# Reading a minibinder interface, mutation by mutation

The target was a Dabb family protein from Rhodoferax sp., possibly a single domain of it.

Target sequence: MIHHCVFIHFRPEITAATQQGLWDELRALVDEIPGLREVRAGANARFEDLDHGFADGFIAVFDDRAALAAYQAHPAHQATGAKLVQAALGGVQGLMVFDLDLP

Starting binder sequence: NAELRDPAFQFNLEVAGGSIKRVLEDAGDPESRRRIRQLDEAMDRKDYERLKRAVDAFWRSLQ

Co-folded model of the target and the binder:
């Protein structure tokens, strides 16, 4: 099972409403991609003050690598993914991505 | 089309291409090997029109 974890250092002018719209676009893909189990998104709860500016993010859970590839290839994800990079401070420099392959 | 000149869109296409390639490597059949070559050529040449077509074709093959 793959946990696709994306943490974002958004540009300071990106509003909470814009962020919510991006999360809603990602959540909508759960109904369209076999093997995408869930998408959870939100702000760092800041239990520890150690996010280094990557204060928001999402976790998408996939059955396997084929489901992750389908998600990345989906035309709607192509568009939303570009918006995330555009909203990130320094483009891809504002993204931190972990793919955890867990039982 | 204008999106194909956008570096943010190009980056996401390259991520998709790499992910698809890894899946196709596991399959190993002649069609999968041909699609890997198409992805490799598009990414090596920074041919984002070809890369998008290959990524979209992979998505359509799942429908």
């Amino acid at each position: 099972m793959i946990h696709h974890c994306v943490f974002i250092h958004f540009r300071p002018e990106i509003t909470a409403a814009t962020q919510q719209g991006l999360w809603d676009e990602l959540r909508a893909l759960v109904d369209e991609i076999p093997g995408l189990r869930e998408v959870r998104a939100g702000a760092n709860a800041r239990f520890e003050d150690l996010d280094h500016g990557f204060a928001d993010g999402f976790i998408a859970v996939f059955d396997d690598r084929a489901a992750l590839a389908a998600y990345q290839a989906h035309p709607a994800h192509q568009a939303t993914g570009a918006k995330l990079v555009q909203a990130a401070l320094g483009g891809v420099q504002g993204l931190m991505v972990f793919d955890l392959d867990l039982p | 089309n204008a999106e194909l000149r956008d570096p943010a869109f190009q980056f996401n296409l390259e991520v998709a291409g790499g992910s698809i390639k890894r899946v196709l490597e596991d399959a190993g059949d002649p069609e999968s090997r041909r699609r890997i070559r198409q992805l490799d050529e598009a990414m090596d040449r920074k041919d984002y029109e070809r890369l998008k077509r290959a990524v979209d074709a992979f998505w359509r093959s799942l429908q």

All structures and binding changes described here were computed predictions, not measurements.

## Trial 1

Due to F11V and V23D, the binder's predicted interaction was severely undermined. Its Phe11 had rested against the target's Val85 and Val92, and its Val23 against Arg65 and Ala66. The variant could not be placed reliably, so its contacts were unknown. Shrinking one hydrophobic side chain and charging another could each have weakened packing.

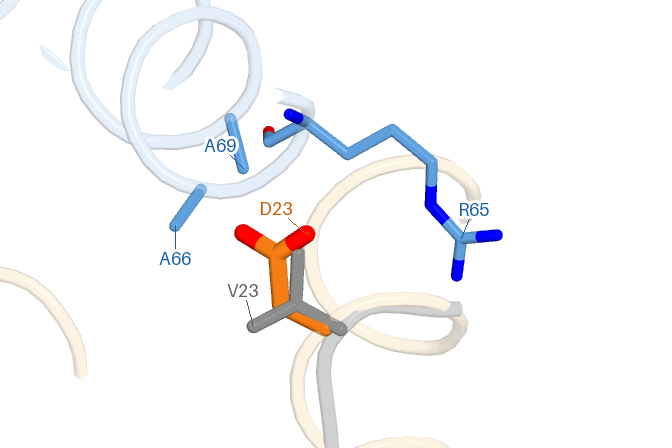
V23D near the target's Arg65, Ala66 and Ala69, overlaid on the earlier pose, with the old side chain gray, the new one orange and target residues blue. Only one of the repeated predictions is pictured each time, with dashes for its possible hydrogen bonds; the description keeps to bonds found in a majority of the models.

## Trial 2

The F9A, I20M and V23Q form of the binder was predicted to grip far less tightly. Phe9 had packed against the target's Gln78 and Ala82, which alanine only grazed. Met20 lost isoleucine's faint contacts, and Gln23 traded the target's Arg65 for Ala69. Despite new packing elsewhere, the binder's Leu13, Lys52 and Asp56 all let go of Gln78, suggesting that this residue mattered.

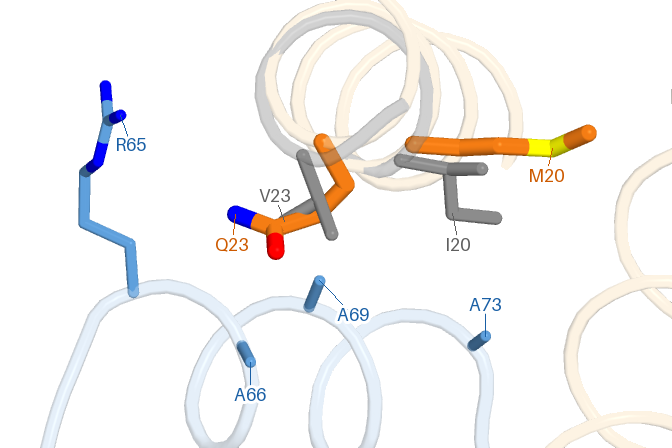
V23Q and I20M beside the target's Arg65, Ala66, Ala69 and Ala73.

## Trial 3

With A8L and L13E in place, the binder fell far short of the working design in predicted binding. Ala8 had nestled against the target's Ala82, Val85 and Gln86, and Leu13 against Gln78. No dependable complex emerged. Leucine may have crowded a space suited to a methyl group, or glutamate may have spoiled a nonpolar contact.

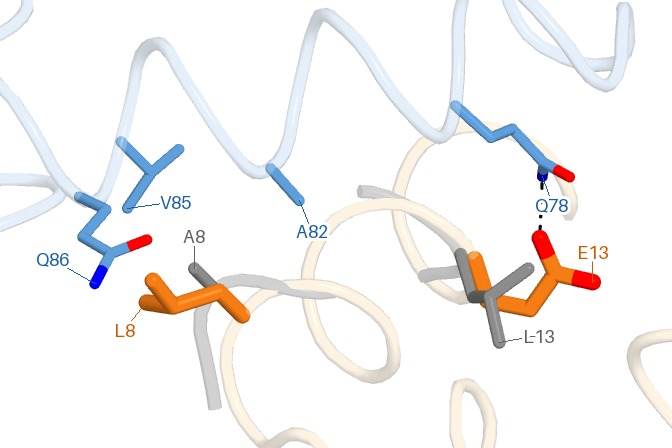
A8L and L13E with the target's Gln78, Ala82, Val85 and Gln86.

## Trial 4

For R22D, K52A and D56Y, the verdict was poorer predicted binding. Asp22 formed a salt bridge with the target's Arg65, which Arg22 had only brushed, and Tyr56 packed against Pro75. However, the hydrogen bonds from the binder's Lys52 and Asp56 to the target's Gln78 vanished. The gains, including new backbone hydrogen bonds to Gln78 from binder residues 12 and 13, apparently did not compensate.

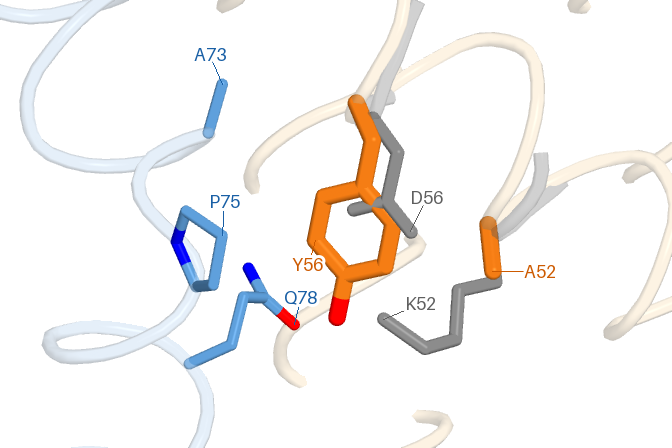
D56Y and K52A near the target's Ala73, Pro75 and Gln78.

## Trial 5

The F58W and W59Y variant was predicted to associate more readily, and it became the working design. In the binder's third helix, Phe58 had packed only on the target's Ala69, whereas Trp58 also covered Ala70 and Ala73. Tyr59 gave up tryptophan's contact with Ile33 but kept Ala70, Ala73, His74 and Pro75. Alanines leave a helix face open to broad rings, which may explain the gain, although neither mutation was tested alone.

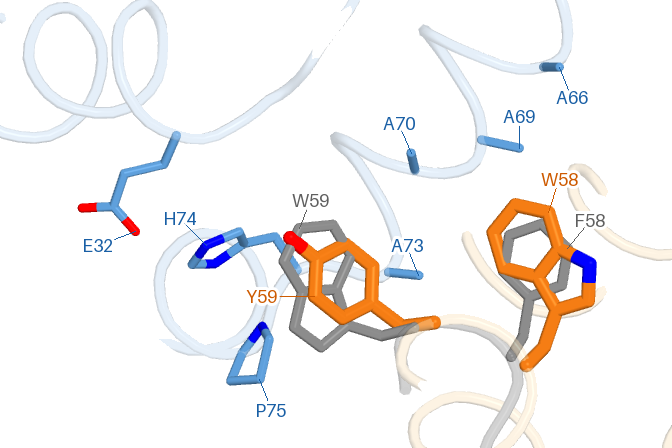
W59Y and F58W with target residues including Ala69, Ala70, Ala73, His74 and Pro75.

## Trial 6

With N12D and S19E, the binder's modelled hold loosened drastically, leaving no trustworthy arrangement to inspect. Asn12 had hydrogen-bonded to the backbone of the target's Gly81, while Ser19 had touched Ala69 and hydrogen-bonded to Gln72. Both replacements put negative charge at closely packed sites, where shedding water was probably costly.

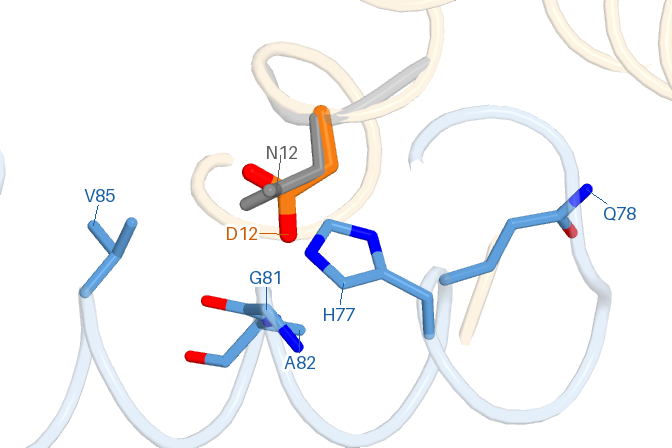
N12D, superimposed on the earlier pose, near the target's Gln78, Gly81 and Ala82.

## Trial 7

F9A and D26K undermined the predicted interaction. Ala9 kept just a trace of contact with the target's Ala82, and Lys26 lost aspartate's salt bridge to Arg65, as expected for like charges. The binder's Val15 gained packing on the target's Gln72, but Lys52 and Asp56 again released Gln78. Since this happened in both F9A variants, the ring may have helped hold Gln78 in position.

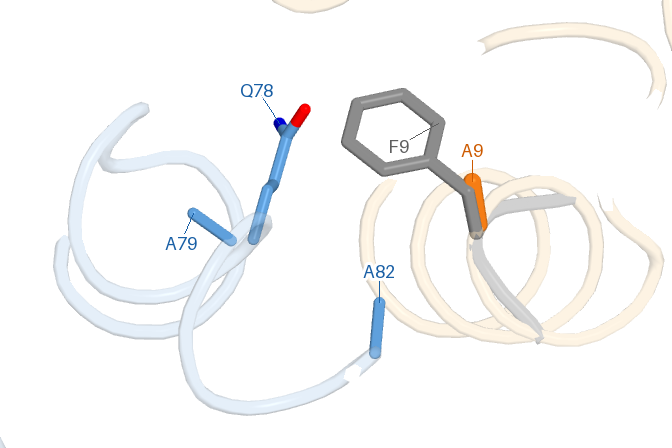
F9A facing the target's Gln78, Ala79 and Ala82.

## Trial 8

The F9L, I20L and Y59E form had a much weaker predicted grip, and its position on the target was unresolved. Ile20 had been marginal, but Phe9 had covered the target's Gln78 and Ala82, and Tyr59 the patch from Ala70 to Pro75. Losing both rings, with a charge replacing one, plausibly removed too much packing.

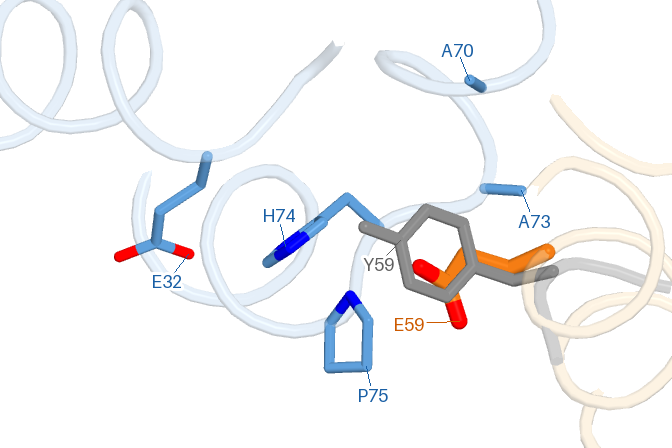
Y59E near the target's Glu32, Ala70, Ala73, His74 and Pro75.

## Trial 9

Carrying N12Y, S19G and D26S, the binder greatly underperformed the working design in the prediction. No credible docking was found. Tyrosine may have been too bulky where asparagine had met the target's Gly81. Glycine, which tends to destabilize helices, lacked the hydroxyl that suited the target's Gln72, and serine had no charge to offer Arg65.

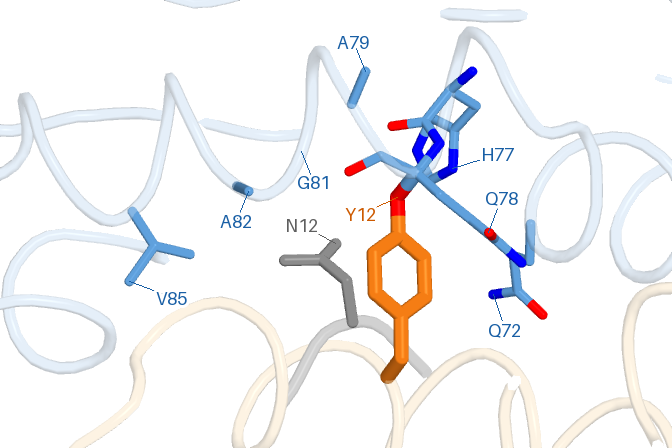
N12Y among the target's His77, Gln78, Gly81, Ala82 and Val85.

## Trial 10

The result of N12V, G18R and D26E was improved predicted binding, and all three were carried forward. Val12 gave up asparagine's hydrogen bond to the target's Gly81 but packed against both Gly81 and Gln78. Glu26 preserved the salt bridge with Arg65. Position 18 made no lasting target contact before or after, though replacing glycine may have steadied the binder's first helix. A compact nonpolar group seemed to suit the surface at Gly81, but the credit could not be divided.

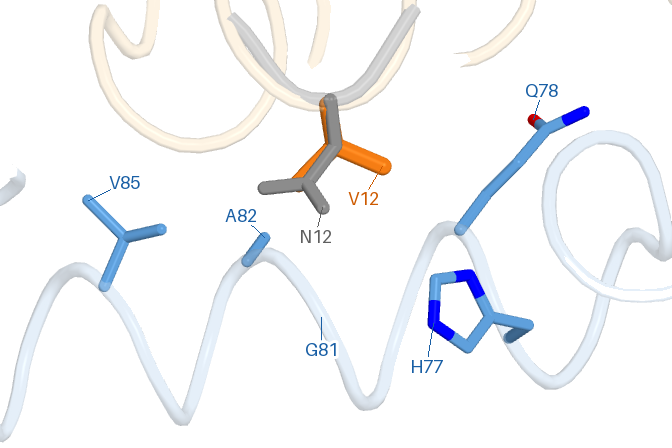
N12V beside the target's His77, Gln78, Gly81, Ala82 and Val85.

## Trial 11

The E26D, K52R and L62I variant was predicted to associate about as readily as the working design, which was retained. Ile62 packed on the target's Ala70 as leucine had. Asp26 no longer held Arg65, and Arg52 only skimmed Gln78 where lysine had hydrogen-bonded. Those polar links therefore seemed dispensable in this setting.

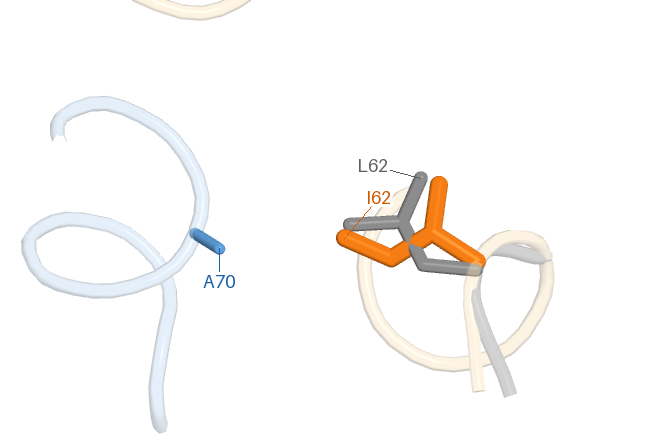
L62I next to the target's Ala70.

## Trial 12

With P30A, K46D and R53Q, the computed hold on the target was essentially unchanged, and the mutations were not kept. These binder positions lay in the second helix, a loop and the third helix, respectively. None engaged the target steadily before or after, which probably explained why even a charge reversal was tolerated.

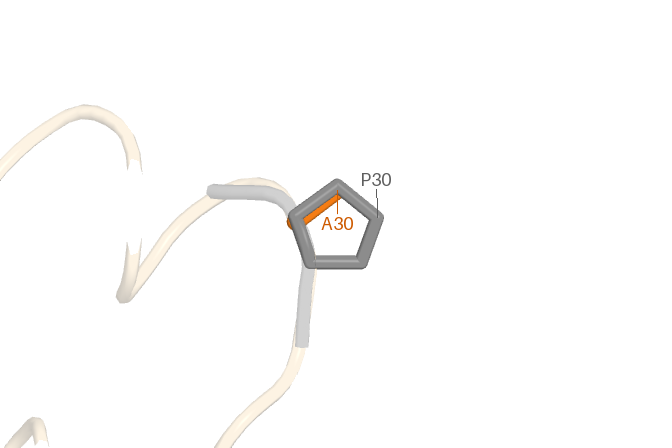
P30A, with no target residue near enough to be drawn.

## Trial 13

Owing to F9L, A16L and E26S, the predicted interaction was badly weakened, and the binding geometry was uncertain. Ala16 had sat against the target's Gln72, possibly with no room for leucine. The variant also lacked the ring that had covered Gln78 and Ala82 and the acid that had paired with Arg65, so no single cause stood out.

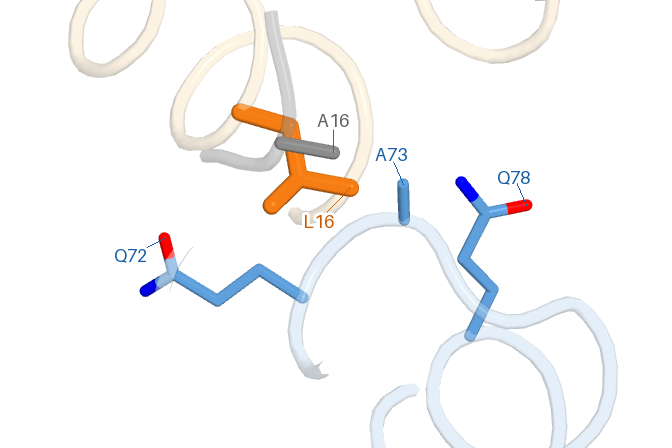
A16L near the target's Gln72, Ala73 and Gln78.

## Trial 14

The A8V, I20M and Y59H form was predicted to grip less tightly. Val8 kept alanine's target partners, and Met20 remained peripheral. His59 still met the target's His74 and Pro75 but lost Ala70 and Ala73, suggesting that the smaller, more polar ring covered too little. Packing on the target's Ala82 also passed from the binder's Phe9 to Val12.

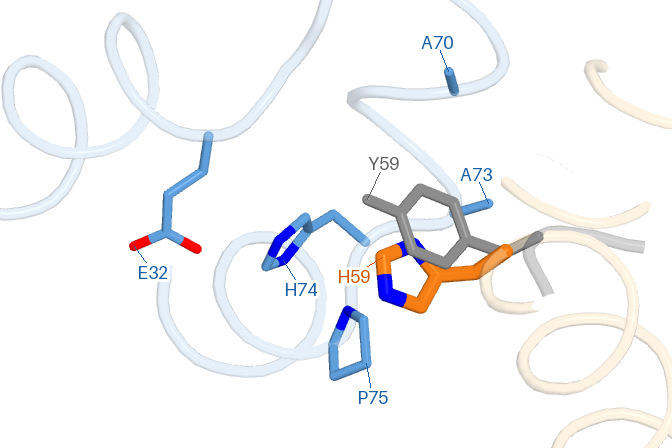
Y59H with the target's Glu32, Ala70, Ala73, His74 and Pro75.

## Trial 15

With A2P and V15T in place, the binder roughly matched the working design in predicted binding and did not replace it. Position 2 lay in a loop clear of the target, and Thr15, similar in shape to valine, made the same glancing contact with the target's Gln72. The binder's Val12 picked up Ala82 without evident benefit.

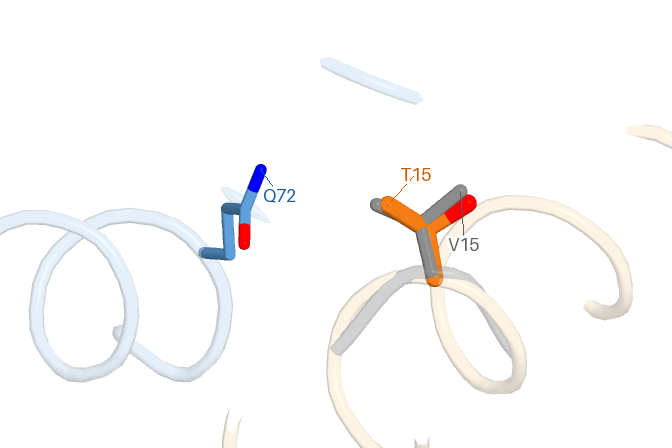
V15T alongside the target's Gln72.

## Trial 16

For D6V, F9L and R22D, predicted binding was far poorer, with no convincing bound structure. Valine could not make the hydrogen bond that the binder's Asp6 had formed with the target's Gln86, and leucine again replaced the ring over Gln78 and Ala82. Any attraction between Asp22 and the target's Arg65 was evidently insufficient.

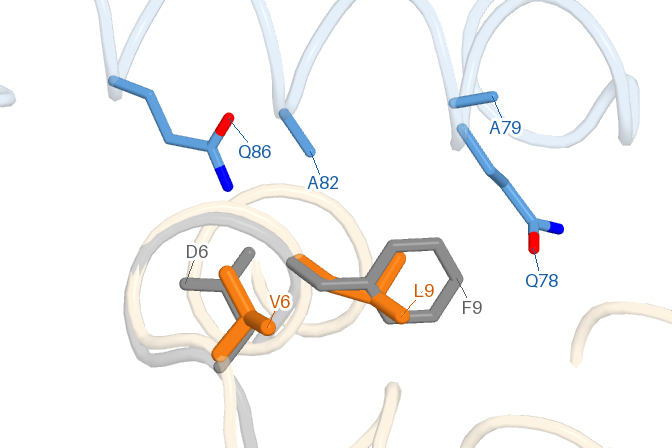
F9L and D6V, mapped onto the earlier pose, near the target's Gln78, Ala79, Ala82 and Gln86.

## Trial 17

The V15T and A57S variant was expected to associate about as readily as the working design, which stayed in place. Thr15 again just brushed the target's Gln72, position 57 made no stable contact, and the binder's Val12 again reached Ala82. Small hydroxyl groups seemed acceptable outside the main contact surface.

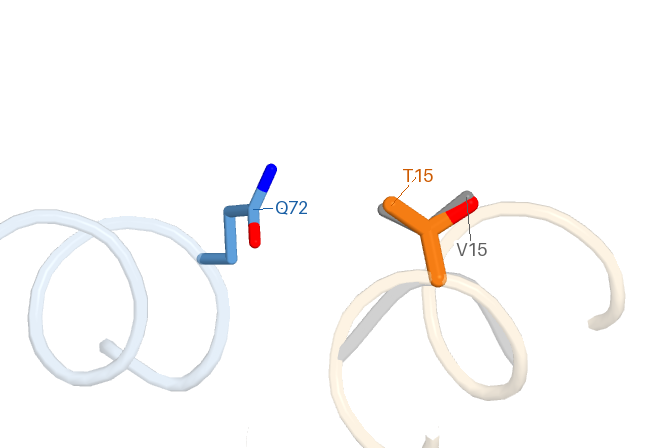
V15T and the neighboring target residue Gln72.

## Trial 18

With F9H, V12N and V23L, the predicted hold loosened. His9 kept the target's Ala82 but lost Gln78. Asn12 recovered its hydrogen bond to the Gly81 backbone and likewise lost Gln78. Leu23 added the target's Ala69 to valine's contacts, while the binder's Leu62 slipped off Ala70. Reduced packing around Gln78 was a plausible cause.

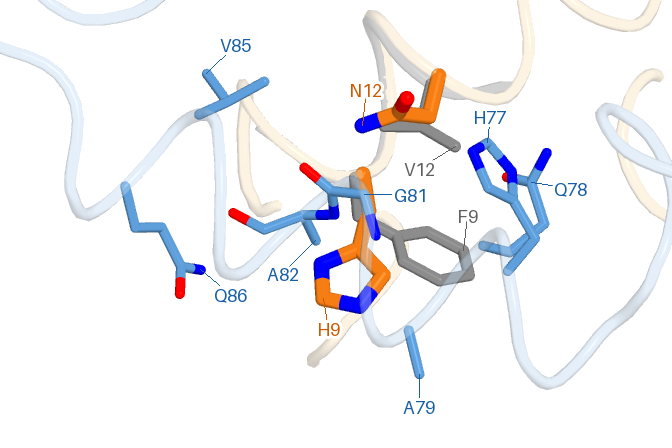
V12N and F9H with target residues including Gln78, Gly81 and Ala82.

## The resulting design

The best design came from trial 10 and combined N12V, G18R, D26E, F58W and W59Y. It was predicted to bind far better than the starting binder, with a confidently modelled interface.

Final binder sequence: NAELRDPAFQFVLEVAGRSIKRVLEEAGDPESRRRIRQLDEAMDRKDYERLKRAVDAWYRSLQ

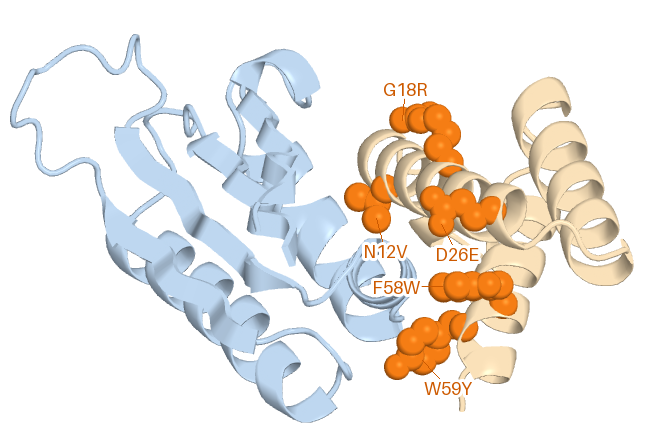
The whole final complex, with the target pale blue, the binder pale orange and the side chains that differ from the start shown as orange spheres.

## What this target wanted

The predictions favored nonpolar packing from the binder's first and third helices along the target's largely helical stretch from Arg65 to Val92. Because mutations came in groups, each preference remained an inference.

Around the target's Gln78, Gly81 and Ala82, they favored phenylalanine at binder position 9, compact valine at 12 and leucine at 13. Every variant that replaced Phe9 fared worse. Over the target's Ala69, Ala70, Ala73, His74 and Pro75, they favored the large aromatic pair Trp58 and Tyr59, with leucine or isoleucine at 62.

The best design also kept small side chains at 8, 16 and 19, with Phe11, Val23 and Val55 extending the hydrophobic face. Its polar links joined the binder's Asp6 to Gln86, Ser19 to Gln72, Lys52 and Asp56 to Gln78, and Glu26 to Arg65. Those from 26 and 52 could lapse with little predicted cost, although variants lacking an acid at 26 all did worse.

The predictions argued against extra bulk at 8 and 16, tyrosine at 12, a smaller side chain than tyrosine at 59, and negative charge at the packed positions 12, 13, 19, 23 and 59. The peripheral positions 2, 15, 30, 46, 53 and 57 tolerated the changes tried but offered no predicted gain.